Q: What is the target, and where does the binder sit?

A: The target is a DUF424 domain-containing protein, or possibly one domain of it. The binder is a nanobody whose three variable loops, the CDRs, cover a site made of strands, neighboring loops and a little of a helix. All structures and binding outcomes here are computational estimates, and none has been measured.

Q: The target sequence is: MFFYKLHRSRAENYELVLGICDKELAGKELRKNPKFMVSRDFYCDKECNEEEAIKLMKKCTIANLVGKNIVKLALEKNFITKENVILIEGIPHAQFFK

The starting nanobody is: ELQLVESGGGLVQAGGSLTVSCAASGRTIEFLRVGWSRQAPGKERELVAGIDVDGDIYYADTVKGRFTISRDNAKNTLYLQMNSLKPEDTAMYYCAAGGFGDRAGGFDYWGQGTQVTVSG

With each chain numbered sequentially, rather than by an antibody scheme, what touches what?

A: In CDR1, binder R27 forms a salt bridge with target E15, while binder F31 and L32 rest on the target's strands. In CDR2, binder V53 meets target F42. In CDR3, binder F100 lies around target H93, and binder R103 reaches the target loop carrying N33 and P34. This is the initial working design, and each variant is compared with whichever design holds that role at the time.

Q: What does Y58T+R103G do?

A: It ranks far worse. Binder R103 hydrogen-bonds to target N33 and leans on P34, whereas binder Y58 has no consistent contact. The variant cannot be placed reliably. Losing the arginine side chain is a plausible cause, but the two substitutions are not separated.

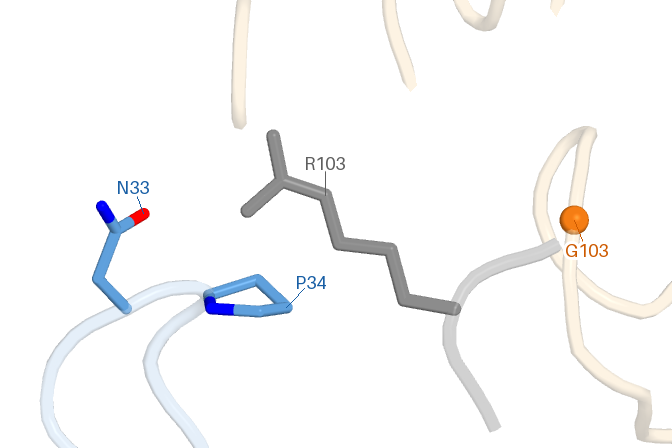
R103G laid onto the earlier pose near target N33 and P34, with the old side chain gray, the new one orange and target residues blue. Throughout, dashed lines are the polar contacts of just the one model drawn; the text goes by what most predictions agree on, which may be fewer bonds.

Q: How does F31E fare?

A: Predicted affinity is much lower. Binder F31 sits against target H7 and V17, and with glutamate no dependable binding arrangement emerges. A charged group probably pays heavily for shedding water beside a nonpolar valine.

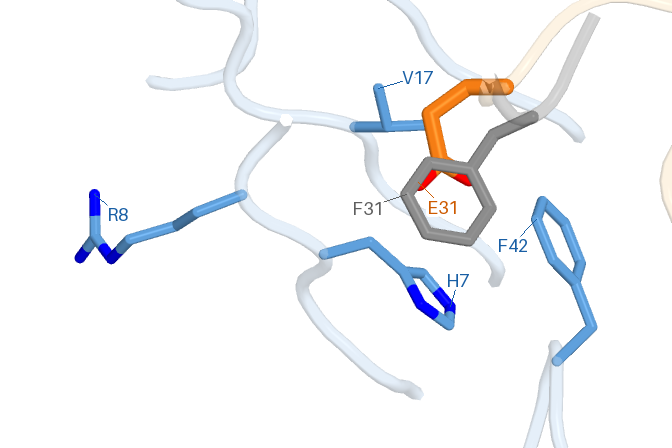
F31E overlaid on the earlier pose, with target H7, R8, V17 and F42.

Q: What about V53S+D56K?

A: The calculation disfavors it. Binder V53 makes a hydrophobic contact with target F42, and binder D56 just brushes target K35. Serine offers less nonpolar surface, and lysine brings like charges together. Either could hurt, though the variant's position is too uncertain to tell.

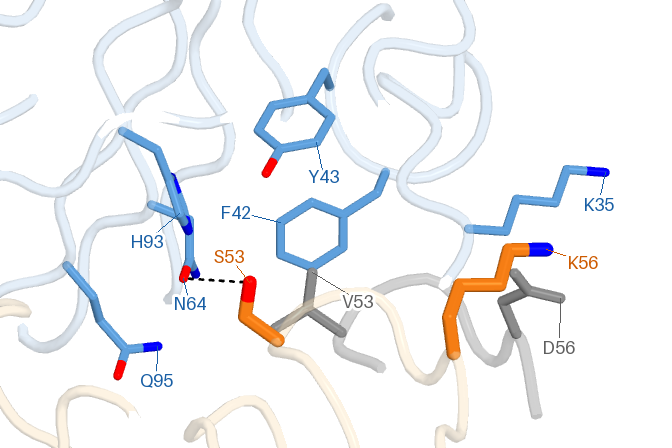
V53S+D56K, with target residues including K35 and F42.

Q: What happens with F100I?

A: It is predicted to be harmless, ranking about the same, and is not carried forward. The binder's phenylalanine contacts target I86, H93, A94 and Q95. Isoleucine keeps I86 and H93, while binder Y58 picks up target P34. An aromatic ring seems unnecessary here.

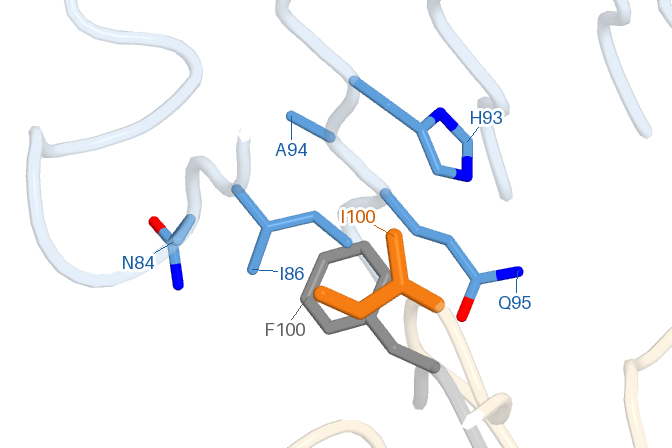
F100I beside target I86, H93, A94 and Q95.

Q: And R33P?

A: This design ranks far worse. Binder R33 hydrogen-bonds to target H93, and the proline variant has no trustworthy placement. Proline both removes that bond and restricts the backbone, changes that this sequence apparently cannot absorb.

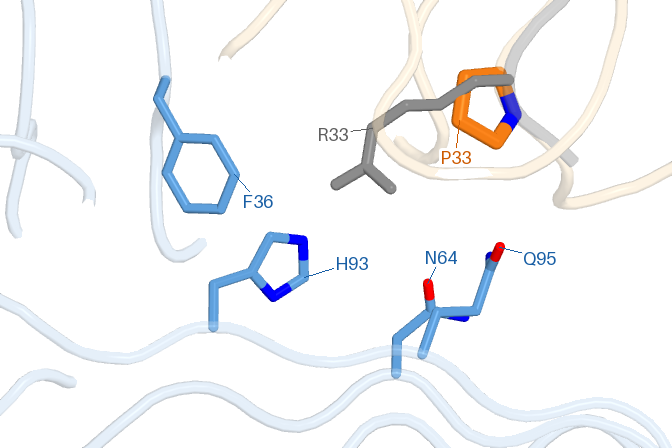
R33P with target F36, N64, H93 and Q95.

Q: How does R27Q compare?

A: It is strongly disfavored by the calculation. Besides pairing with target E15, binder R27 lies against F97 and hydrogen-bonds to the backbone of K98. The glutamine complex is poorly defined. Glutamine can donate hydrogen bonds but is shorter and neutral, which suggests that charge or reach matters.

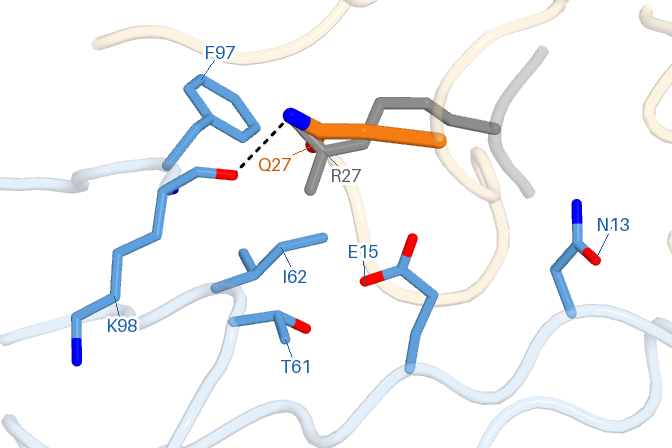
R27Q with target residues including E15, F97 and K98.

Q: What does R33E do?

A: Predicted affinity is far lower. The binder gives up the arginine that bonds to target H93, and no reliable complex shows what glutamate does instead. As with proline, losing arginine may be costly in these surroundings, so charge reversal need not be the whole explanation.

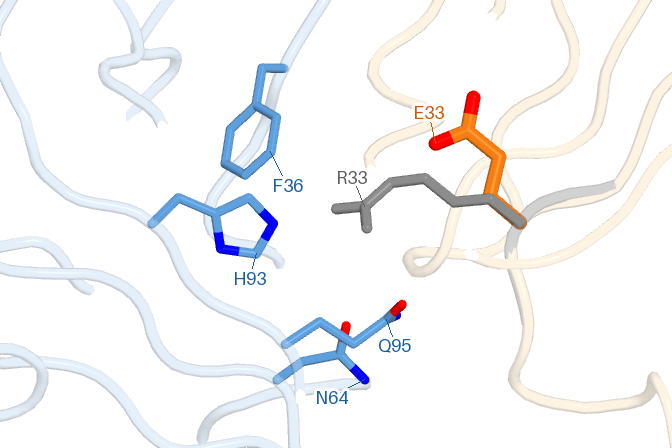
R33E laid onto the earlier pose, near target F36, N64, H93 and Q95.

Q: What about T28I+F100L?

A: The pair is predicted to be very harmful. Binder T28 touches target S9 and E15, a polar setting that may suit isoleucine poorly. Leucine also changes the shape that binder F100 presents to target I86 and H93. The new contacts are uncertain, and neither substitution can be blamed alone.

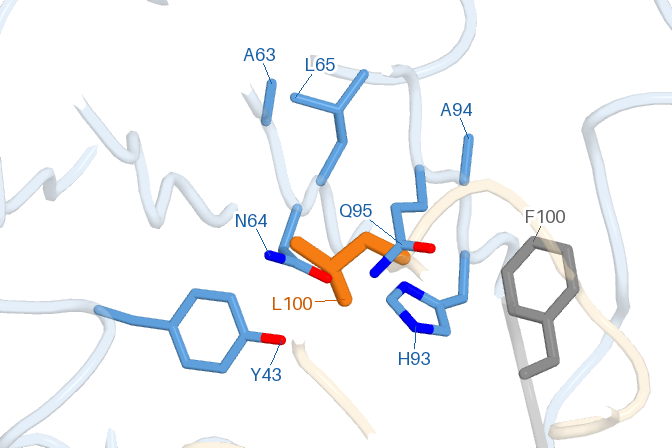
F100L overlaid on the earlier pose, with target residues including H93, A94 and Q95.

Q: And V53A+F100L?

A: It ranks worse, so the starting sequence remains the working design. Both substitutions shrink hydrophobic binder side chains, one facing target F42 and the other the patch around target H93. Looser packing is a reasonable guess, but there is no secure pose to confirm it.

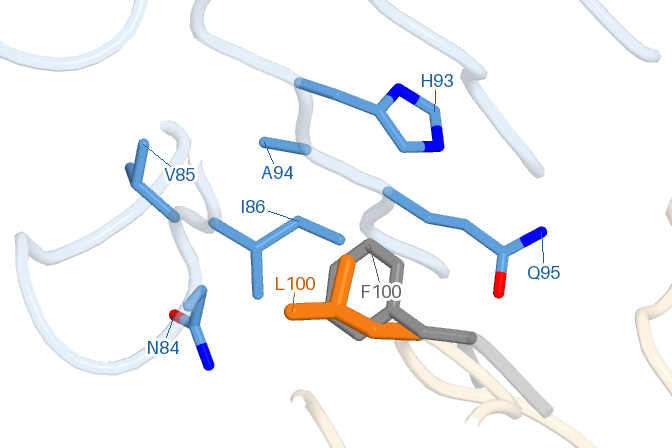
F100L near target I86, H93, A94 and Q95.

Q: How does F31L+G101V fare?

A: It ranks better and becomes the working design. Binder L31 keeps phenylalanine's contacts with target H7 and V17 and adds S9. Binder V101 makes a backbone hydrogen bond to target R31, where glycine has no lasting contact, perhaps because valine steadies the loop.

Elsewhere, binder E30 gains target S9, binder R33 bonds to target N64, and binder Y58 meets target P34, while binder T28 lets go of target S9 and E15. The gain belongs to the pair.

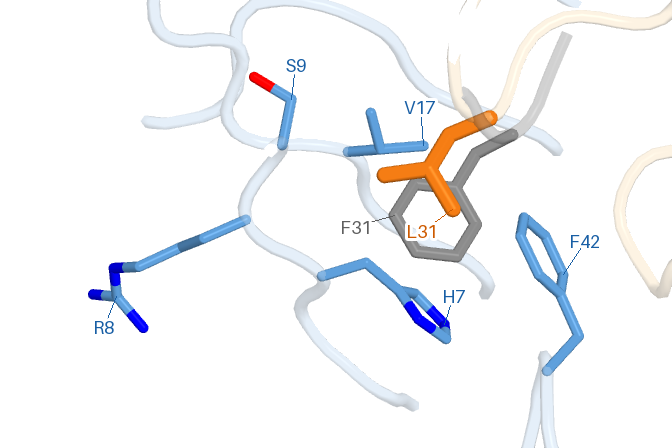
F31L among target H7, R8, S9, V17 and F42.

Q: What happens with D108S?

A: Predicted affinity is higher, and the substitution joins the working design. Aspartate and serine alike only graze target Q95 and F97, so the contacts do not explain the improvement.

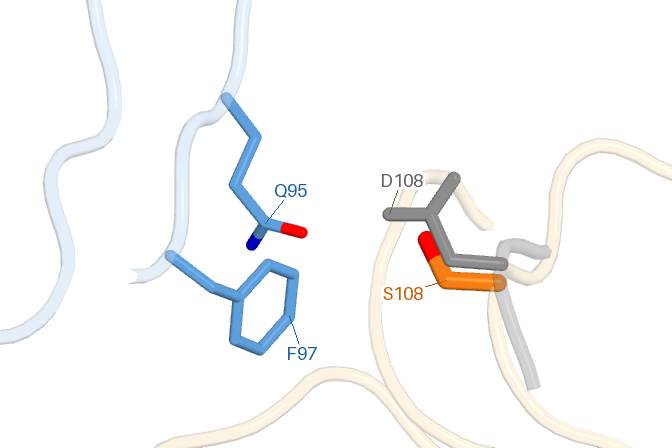
D108S beside target Q95 and F97.

Q: What about R27Y?

A: It ranks far worse. Binder R27 holds target E15 and the K98 backbone, and the tyrosine variant cannot be positioned with confidence. Since a large aromatic residue does poorly, as glutamine does, the positive charge looks important.

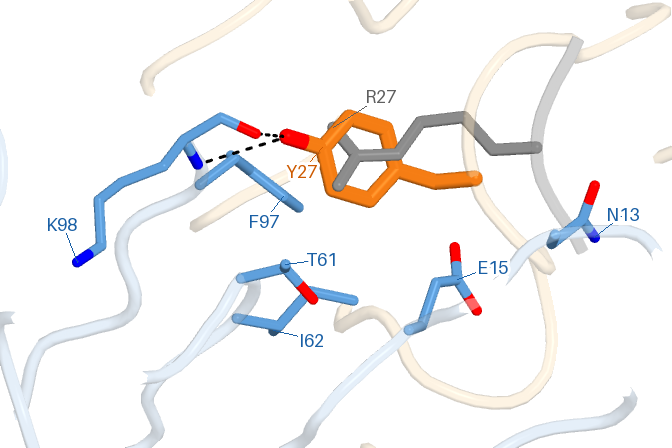
R27Y with target residues including E15, F97 and K98.

Q: How does R33P+F100I compare?

A: It is favored by the calculation, and both substitutions enter the working design. Binder R33's hydrogen bonds to target N64 and H93 disappear, and proline only skims Q95. At binder position 100, isoleucine keeps target H93 but trades I86, A94 and Q95 for F36 and I88. Binder R27 also gains a bond to the target T61 backbone.

In the starting sequence, R33P alone is predicted to be very harmful and F100I neutral. Removing arginine may let isoleucine settle into a different hydrophobic spot. However, F31L, G101V and D108S are now present too, and they may contribute to the reversal.

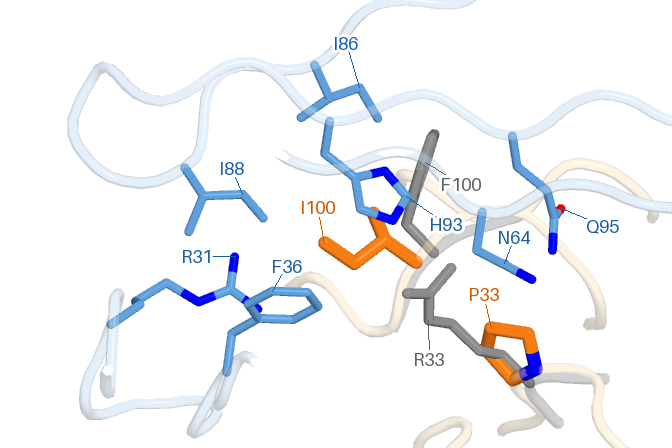
R33P+F100I with target residues including F36, N64, I88 and H93.

Q: What does E30L+G106V do?

A: Predicted affinity is lower. Binder E30 touches target S9 and hydrogen-bonds to the backbone of R10 and A11, whereas leucine retains only a faint contact with S9. Binder L31 loses S9 as well. Binder V106 meets target I86 more fully than glycine does, and the binder G26 backbone bonds to target N13, but these gains apparently fail to offset the losses.

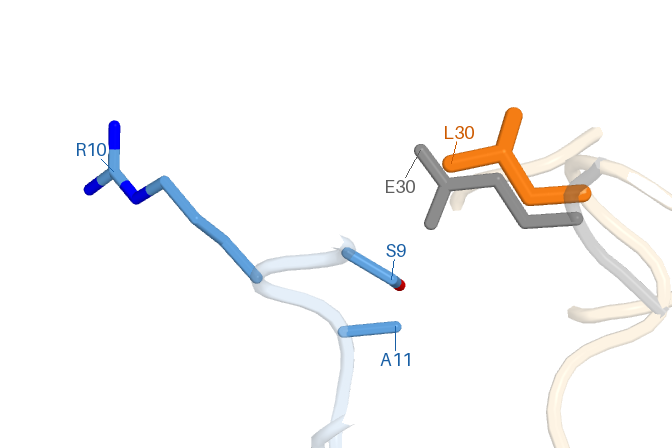
E30L beside target S9, R10 and A11.

Q: And R27G+V101L?

A: The calculation disfavors this design. Binder R27's salt bridge to target E15, its bonds to the T61 and K98 backbone and its contact with F97 give way to glancing contacts with N13 and E15. Binder L101 keeps valine's backbone bond to target R31 and its contact with P34. R27G is thus the likelier cause, consistent with the other substitutions there.

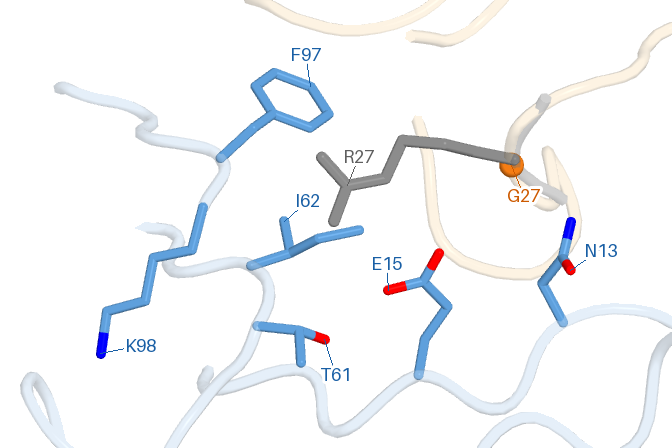
R27G with target N13, E15, T61, I62, F97 and K98.

Q: How does L31F+R103G fare?

A: It ranks worse. Phenylalanine at binder position 31 keeps target H7 and V17 but swaps S9 for F42. Glycine forfeits binder R103's hold on target N33 and P34. Binder V101 also loses P34, although binder R27 gains target I62. A looser grip on the P34 loop could explain the drop, but neither substitution is isolated.

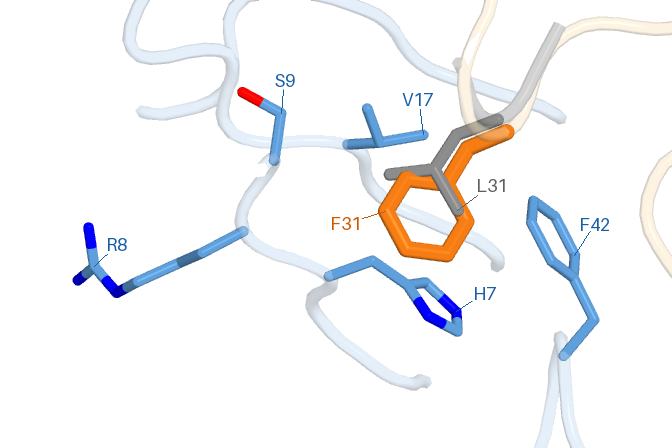
L31F among target H7, R8, S9, V17 and F42.

Q: Which design ranks best overall?

A: The one carrying F31L+R33P+F100I+G101V+D108S, which ranks far better than the start and has a confidently predicted interface.

Its sequence is: ELQLVESGGGLVQAGGSLTVSCAASGRTIELLPVGWSRQAPGKERELVAGIDVDGDIYYADTVKGRFTISRDNAKNTLYLQMNSLKPEDTAMYYCAAGGIVDRAGGFSYWGQGTQVTVSG

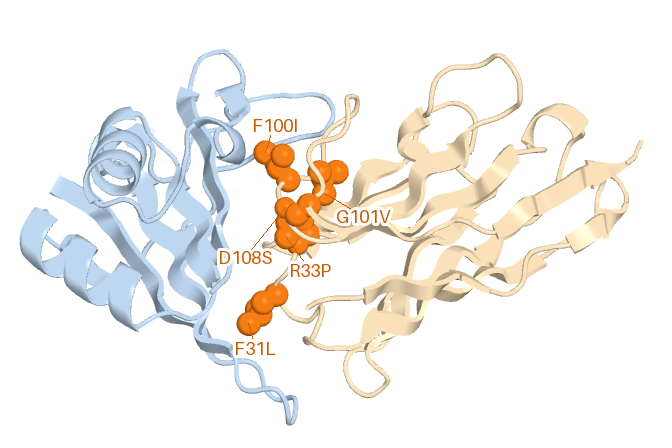
The whole final complex, with the target pale blue, the binder pale orange and side chains that differ from the start as orange spheres.

Q: What does this target want from a binder?

A: In CDR1, the predictions favor arginine at 27 to pair with target E15, and glutamate at 30 to accept hydrogen bonds from the target backbone. They favor hydrophobic side chains across the site: binder L31 on target H7 and V17, L32 on target I62 and F97, V53 on target F42, and I100 on target F36, I88 and H93.

The best design also grips the target loop from R31 to K35. Binder D102 and D56 form salt bridges with those two residues respectively, binder V101 and R103 add hydrogen bonds, and both join binder Y58 against target P34. Serine is preferred to aspartate at binder position 108, for unclear reasons.

The predictions argue against replacing binder R27 or putting glutamate at 31 or 33. Less certainly, because those substitutions come in pairs, they disfavor shrinking binder V53, stripping R103, or using leucine at 30 or 100. Proline at 33 is favored only in company with I100 and the other retained substitutions, so it is best treated as part of that set.